# Reshaping a nanobody against Ten1

The target is the CST complex subunit Ten1 from Xylaria.

Target sequence: MSNGPLPSERTLLSALCKKQIGDKVRFLGCVTDYSTHSGQITLKHRCPKEDGDIEALVDVNLLLKSLKSEQTDLGQWIHVIGYITFLNRTSSSSKITPRVGVQALVLWIARDLDLGTYEKSMLADAN

Starting nanobody (numbered sequentially along the chain): EVQLVESGGGLVQAGGSLRLSCVASGIIVETRMMAWYRQPPGNERDWVATIWLDRTYYADSVKGRFTVSRDNAKNTLYLQMNSLEPEDTATYYCWDSRTKIWGQGTLVTVSS

In silico complex, binder last:
């Protein structure tokens, strides 16, 4: 019981930069890039109204044997459970997009996703 | 009781190299997600590098110049710093992500 893995914290992707390295998180994001060379998926979650451009750089190297091409298609929405591996703060001198690294343990396609409902649910849980 | 002890800091000329050590007790470095941070004078701690199992990650400002590694037999984490710049001047800390324990730090001063 006390020796089990830490429970994942459901977190908006935009709030990942407020976490610490080693935190276990669960979040939803849209695939904007996939590098097979590095085994990295880039995820974003922004509604049509623009906000910060936080990128989650998701290391999927532990999952390569089980990944399906559908899970890495550009524009696909996926859930990720993983550990924060780095938090890259923006440089004060440039417009560098903040980046958060995540080592994925599990990911799956968000079937029948309603972003509005998801976002309302996440804001309600914050209270 | 977890203890992390950094060493290897000092004064070095720009362009030089330095290797920092973090000797750990109370945890097994081989299996832990651990990180190096640095705190420049008068500033907050900034992330430098993370190591977990066989994966390493680096801040953009140090990528290609710094290498994090470990020696499992000595239960020690290393940070090799090459091509040092005055902007690398900081107190360097190692950090264990599970216990959230910091070392006491080791000062690196890079002179031009």
């Amino acid at each position: 019981m006390s020796n089990g893995p830490l429970p994942s914290e459901r977190t908006l992707l935009s709030a990942l930069c407020k976490k610490q390295i080693g935190d276990k998180v669960r979040f939803l994001g849209c695939v904007t890039d996939y590098s097979t060379h590095s085994g990295q998926i880039t995820l974003k979650h922004r509604c049509p109204k623009e906000d910060g451009d936080i990128e989650a750089l998701v290391d999927v190297n532990l999952l390569l044997k089980s990944l399906k091409s559908e899970q890495t298609d550009l524009g696909q929405w996926i859930h990720v459970i993983g550990y924060i591996t780095f938090l890259n703060r923006t440089s004060s001198s440039s417009k560098i997009t903040p980046r958060v690294g995540v080592q994925a343990l599990v990911l799956w396609i968000a079937r029948d996703l309603d972003l509005g409902t998801y976002e309302k649910s996440m804001l309600a849980d914050a209270n | 009781e977890v203890q992390l002890v950094e060493s290897g800091g000092g004064l070095v000329q720009a362009g030089g190299s330095l290797r920092l050590s973090c000797v750990a007790s109370g945890i097994i470095v081989e299996t832990r997600m651990m990180a190096w941070y640095r705190q420049p004078p008068g500033n907050e701690r900034d992330w430098v590098a993370t190591i977990w199992l066989d994966r390493t990650y680096y801040a953009d400002s140090v990528k290609g110049r710094f290498t994090v590694s470990r020696d499992n037999a000595k239960n020690t984490l290393y940070l090799q710093m090459n091509s040092l710049e005055p902007e690398d001047t900081a107190t360097y800390y190692c950090w264990d992500s599970r216990t959230k324990i910091w070392g006491q730090g080791t000062l690196v001063t890079v002179s031009s």

Nothing here is measured in a lab: all structures and outcomes are computed predictions.

## Round 1: W52F

What does W52F do in the nanobody's CDR2 loop?

Result: Predicted binding is stronger. Like tryptophan, phenylalanine rests against Ten1's Y83 and Q103. The smaller ring may fit more comfortably, though the contacts show no difference. F52 enters the template, the best design so far.

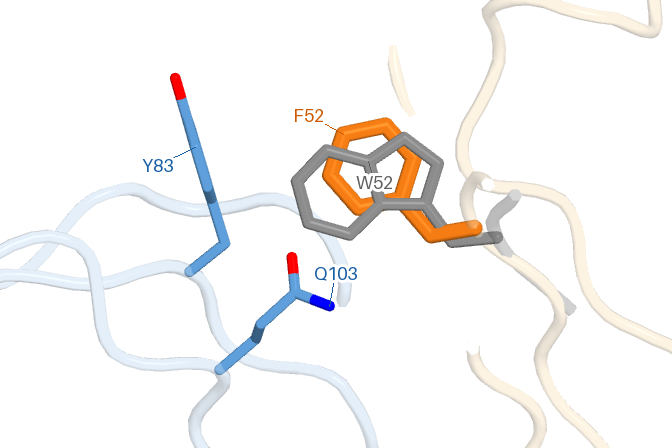
W52F beside Ten1's Y83 and Q103, with the old side chain gray, the new one orange and target residues blue. The close-ups each come from a single predicted structure, whose polar contacts are dashed; only those that persist from model to model count as bonds in the text.

## Round 2: M33F/Y57D

How does M33F/Y57D fare across CDR1 and CDR2?

Result: It ranks far lower, with no reliable binding arrangement. In the template, M33 lies against Ten1's I21, G22, Y83 and T85, while Y57 covers its T85 and F86 and hydrogen-bonds to its D59 and Q103. Phenylalanine might crowd the first site, or aspartate might repel D59.

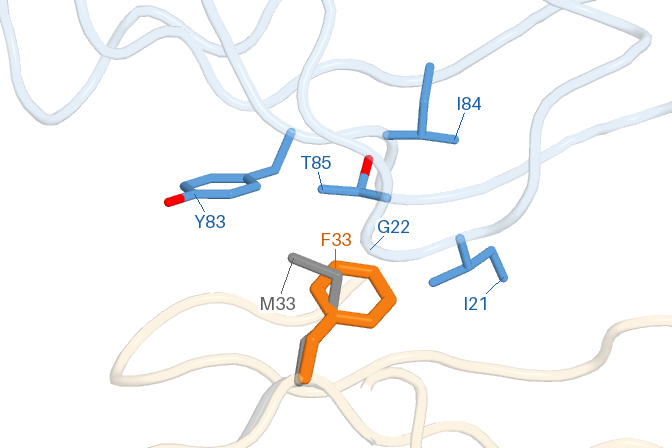
M33F overlaid on the earlier pose, near Ten1's I21, G22, Y83 and T85.

## Round 3: A35D

What about A35D in CDR1?

Result: The calculation strongly disfavors it and cannot place the nanobody confidently. A35 makes no lasting contact with Ten1, so lost contacts cannot explain this. Aspartate may put a charge somewhere too sheltered from water.

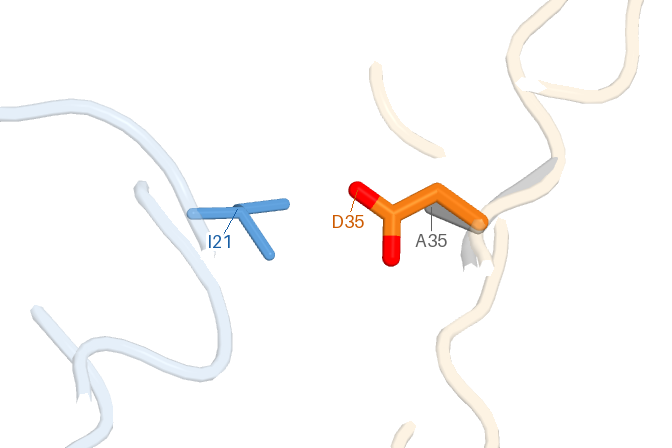
A35D overlaid on the earlier pose, with Ten1's I21.

## Round 4: F52I/S97K

What follows from F52I in CDR2 with S97K in CDR3?

Result: Predicted binding is much weaker, and the docking becomes uncertain. Isoleucine removes the flat ring facing Ten1's Y83 and Q103. Lysine puts a long, charged chain where serine touches the target's hydrophobic I21. Either could be responsible.

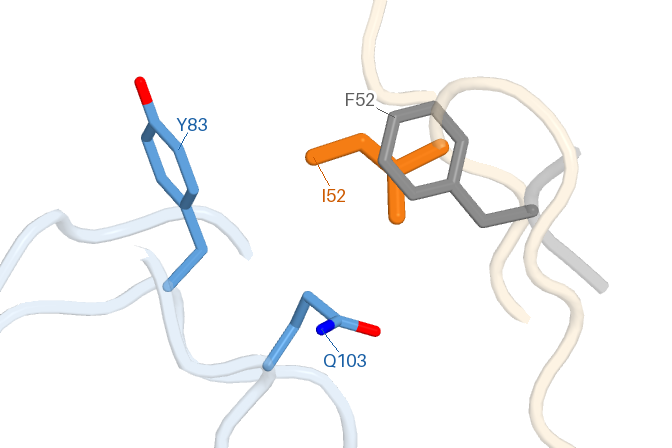
F52I with Ten1's Y83 and Q103.

## Round 5: R55H

How does R55H play out in CDR2?

Result: It is predicted to be very harmful, leaving no dependable complex. R55 forms a salt bridge with Ten1's D59 and leans on its N61. Histidine, shorter and mostly uncharged, probably cannot sustain that pairing.

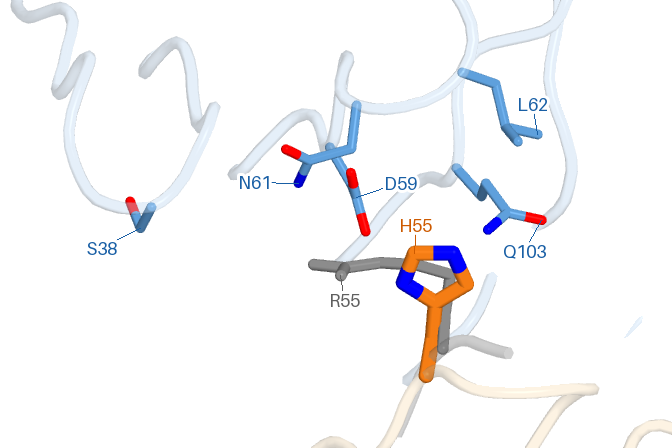
R55H near Ten1's D59, N61 and L62.

## Round 6: R55T

And R55T at the same position?

Result: The design ranks lower. Threonine only grazes Ten1's D59 and Q103, losing the salt bridge and the N61 contact. Both replacements suggest that this site needs reach and positive charge.

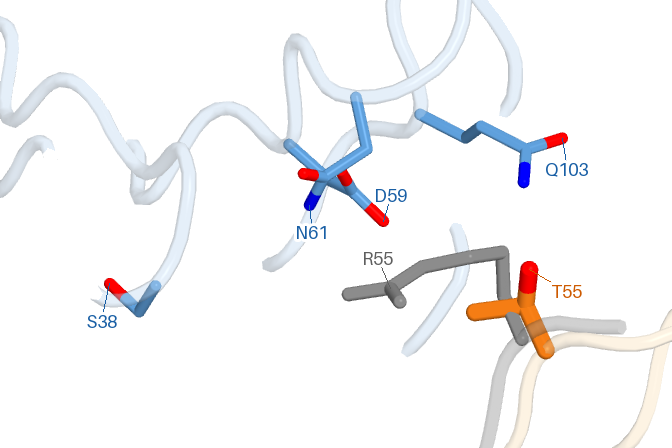
R55T near Ten1's D59, N61 and Q103.

## Round 7: S97N

What does S97N do in CDR3?

Result: Predicted binding is far weaker, and no trustworthy arrangement emerges. Serine sits against Ten1's I21. Asparagine is only modestly larger, which hints at little room for a polar amide beside that hydrophobic side chain.

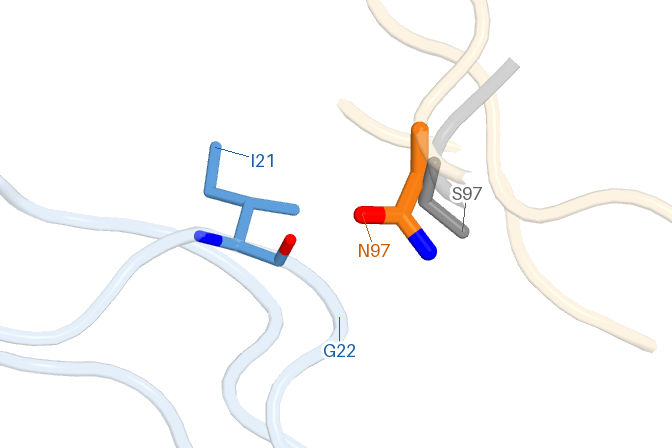
S97N beside Ten1's I21 and G22.

## Round 8: W95T/K100Q

How does CDR3 respond to W95T/K100Q?

Result: The calculation disfavors the pair. Threonine loses tryptophan's contact with Ten1's I21, and glutamine trades lysine's salt bridge to the target's D23 for contact with its Q20. The nanobody's M33 also moves from Ten1's Y83 to I84. With hydrophobic cover and a charge pair lost together, neither can be singled out.

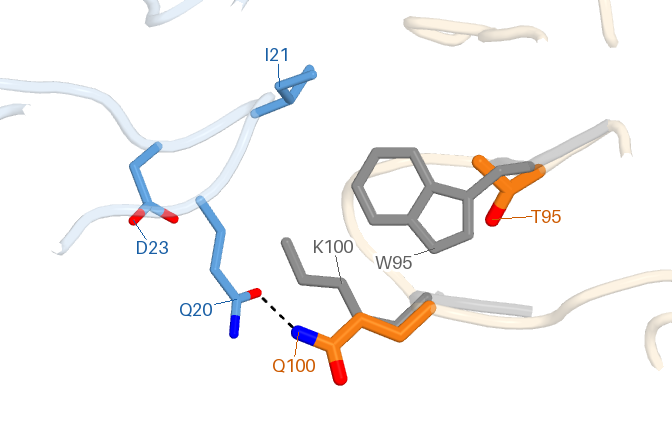
W95T/K100Q with Ten1's Q20, I21 and D23.

## Round 9: S97Y

What happens with S97Y?

Result: It ranks much lower, and the nanobody's placement is unresolved. An aromatic ring could in principle cover Ten1's I21 better than serine does. Taken with S97N, the outcome suggests that space is the main limit.

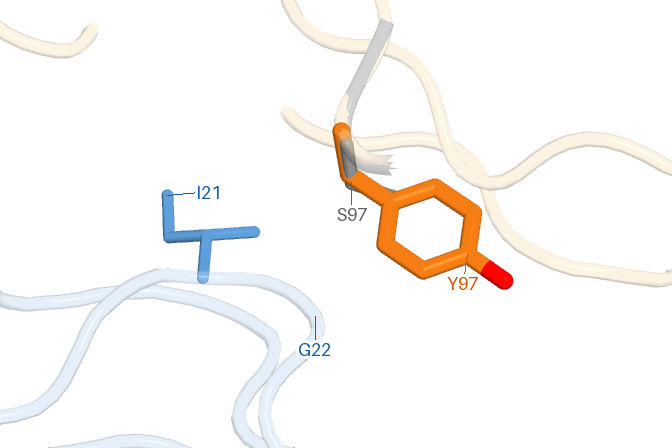
S97Y beside Ten1's I21 and G22.

## Round 10: Y57N

What is the effect of Y57N in CDR2?

Result: It is predicted to be harmless, ranking about level with the template, which keeps Y57. Asparagine still touches Ten1's F86 but gives up the T85 contact and the hydrogen bonds to D59 and Q103. The nanobody's M33 also leaves the target's I21. Those hydrogen bonds apparently contribute little overall.

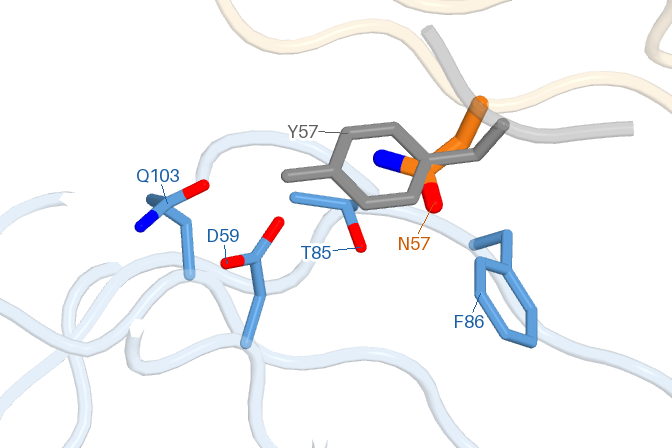
Y57N with Ten1's D59, T85, F86 and Q103.

## Round 11: Y57Q/K100Y

Where does Y57Q/K100Y land?

Result: Far lower in the ranking, with no convincing complex. Glutamine removes the ring over Ten1's T85 and F86, and tyrosine cannot reproduce lysine's salt bridge to its D23. Since position 57 tolerates a similar amide, K100Y is the likelier cause, though it is not tested alone.

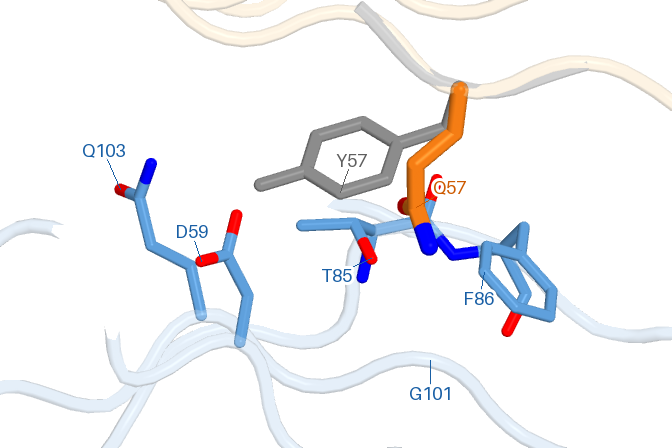
Y57Q overlaid on the earlier pose, near Ten1's D59, T85, F86 and Q103.

## Round 12: A35V/T50L

What comes of A35V in CDR1 with T50L in CDR2?

Result: Predicted binding is weaker. Valine just brushes Ten1's I21. Leucine still touches the target's T85 but lacks the hydroxyl for threonine's hydrogen bond to its backbone. The nanobody's M33 also loses Ten1's I21 and T85, and its D60 loses a salt bridge to Ten1's R99. The added bulk may push the surfaces apart.

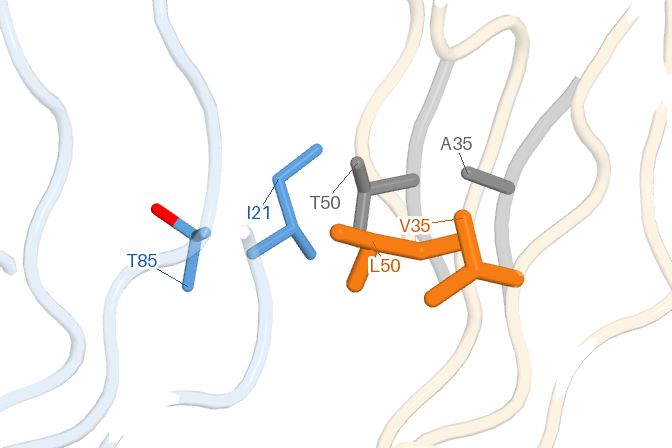
A35V/T50L with Ten1's I21 and T85.

## Round 13: E30R/R98E

What does the charge swap E30R/R98E do across CDR1 and CDR3?

Result: The calculation favors it, and both substitutions join the template. Neither position touches Ten1 consistently, before or after, so contacts do not explain the gain. Net charge is unchanged, but its redistribution might affect loop shape or longer-range attraction.

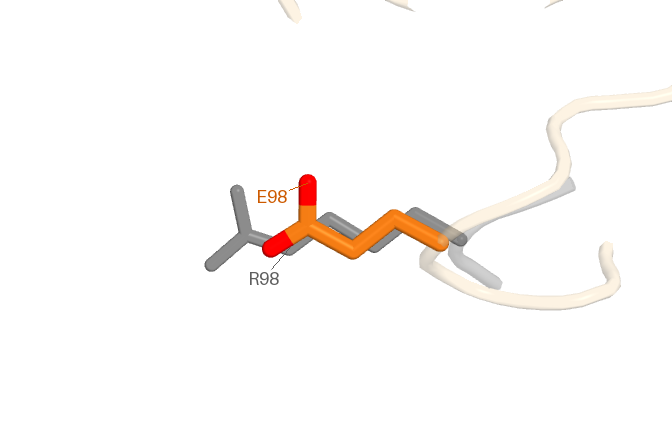
R98E, with no target residue close enough to draw.

## Round 14: Y57N/W95E

How does Y57N fare alongside W95E?

Result: The pair is predicted to be very harmful, and the binding geometry becomes unreliable. Y57N alone is neutral on the earlier template, so suspicion falls on W95E. It replaces a broad ring against Ten1's I21 with a negative charge, a poor partner for isoleucine.

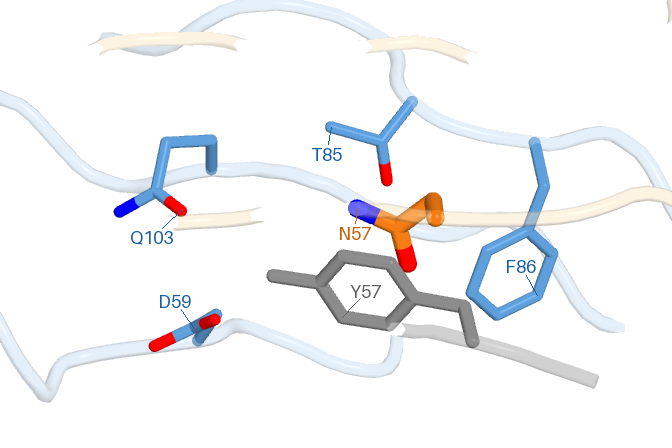
Y57N near Ten1's D59, T85, F86 and Q103.

## Round 15: M33F/K100S

What about M33F combined with K100S?

Result: Predicted binding is much weaker. Phenylalanine keeps methionine's partners on Ten1 (I21, G22, Y83 and T85), but serine loses the salt bridge to D23. The nanobody shifts, its F52 reaching the target's L62 and L105 while its T50 loses packing against T85. The rigid ring or the lost charge could each drive that movement.

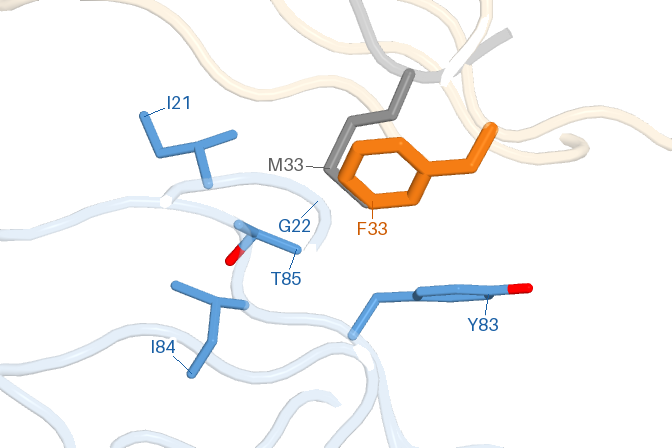
M33F with Ten1's I21, G22, Y83 and T85.

## Round 16: M33I

What does M33I do at that CDR1 position?

Result: It ranks higher and is carried forward. Isoleucine keeps Ten1's G22 and Y83 but releases I21 and T85. Meanwhile the nanobody's W95 gains contact with the target's Q20, and its K100 hydrogen-bonds to the same residue. A shorter, branched side chain may let CDR3 settle better.

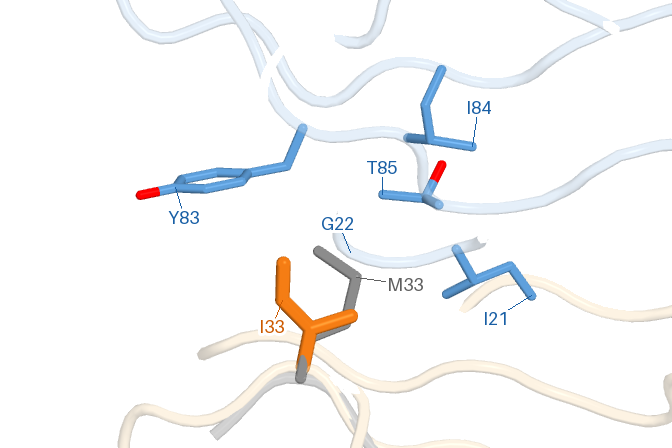
M33I with Ten1's I21, G22, Y83 and T85.

## Round 17: R55K/K100S

How does R55K/K100S compare?

Result: It is strongly disfavored by the calculation. Lysine preserves the salt bridge to Ten1's D59 but not arginine's packing against D59 and N61. Serine loses the hydrogen bond to the target's Q20, and the nanobody's Y57 no longer presses against D59. Either substitution could matter, but keeping the charge pair is not enough here.

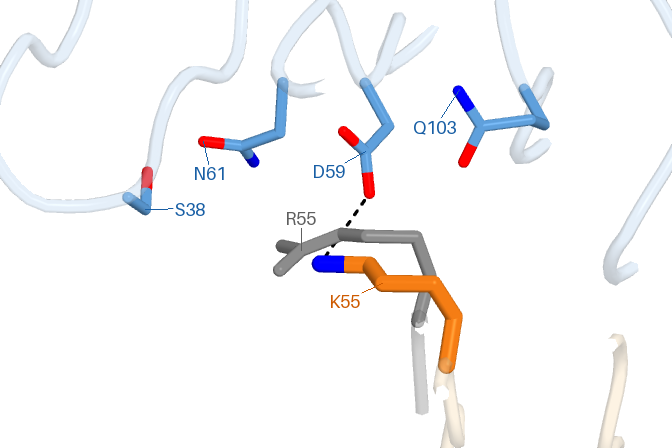
R55K near Ten1's D59, N61 and Q103.

## Round 18: D54N/Y57F

What does D54N/Y57F bring to CDR2?

Result: It is predicted to be helpful, and both substitutions are kept. Position 54 only skims Ten1's L62, before and after. Phenylalanine drops the hydrogen bonds to the target's D59 and Q103 but stays against D59, T85 and F86, while the nanobody's R55 gains L62. Removing a negative charge near D59 may help, as may shedding the hydroxyl, but the two cannot be separated.

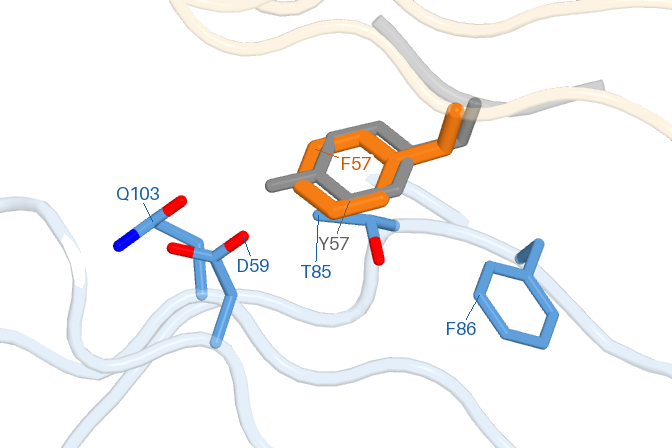
Y57F with Ten1's D59, T85, F86 and Q103.

## Round 19: T50I/S97E

What is the effect of T50I/S97E?

Result: The design ranks far lower and has no well-defined placement. Isoleucine cannot make threonine's hydrogen bond to the backbone of Ten1's T85. Glutamate adds bulk and charge where serine lightly touches the target's I21 and G22. Both are plausible causes.

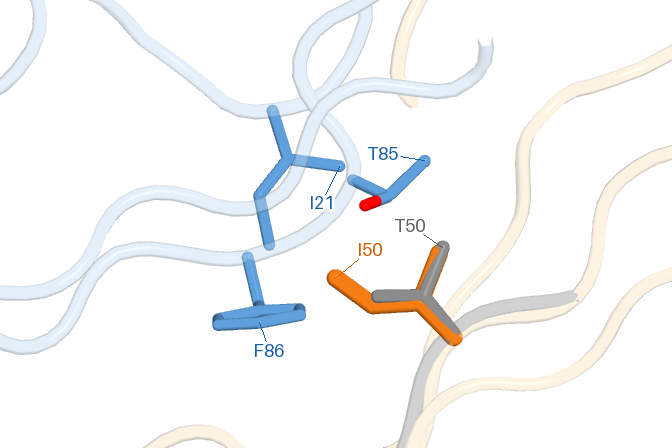
T50I overlaid on the earlier pose, near Ten1's I21, T85 and F86.

## The design with E30R/M33I/W52F/D54N/Y57F/R98E

The best design comes from round 18. It ranks far higher than the starting nanobody, and its interface is predicted with confidence.

Final sequence: EVQLVESGGGLVQAGGSLRLSCVASGIIVRTRIMAWYRQPPGNERDWVATIFLNRTFYADSVKGRFTVSRDNAKNTLYLQMNSLEPEDTATYYCWDSETKIWGQGTLVTVSS

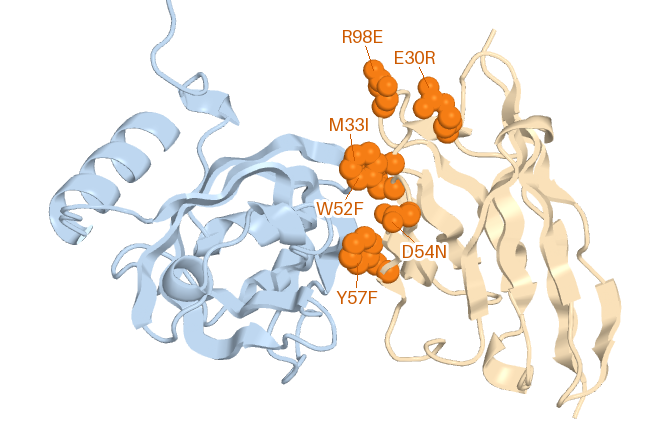
The final complex, with Ten1 pale blue, the nanobody pale orange and substituted side chains as orange spheres.

## What Ten1 wants from a binder

The predictions favor well-fitted hydrophobic side chains over the target's I21, G22, Y83, T85 and F86. On the nanobody, W95 and the unchanged framework residue W47 cover I21, with W47 also reaching F86. I33 meets G22 and Y83, F52 lies against Y83 and Q103, and F57 spans T85 and F86, although that last position also tolerates asparagine.

Among polar residues, the calculation prefers the nanobody's R55 for its salt bridge to Ten1's D59 and its reach toward N61 and L62. The nanobody's T50, which hydrogen-bonds to the target's T85 backbone, and K100, which ends up against Q20, also look worth keeping, though both are only replaced in combinations.

The predictions argue against anything larger than serine at nanobody position 97, aspartate at 35, and shorter, uncharged side chains at 55. Evidence from paired substitutions also cautions against phenylalanine at 33 and a small or acidic residue at 95. Overall, they favor a close fit over added bulk.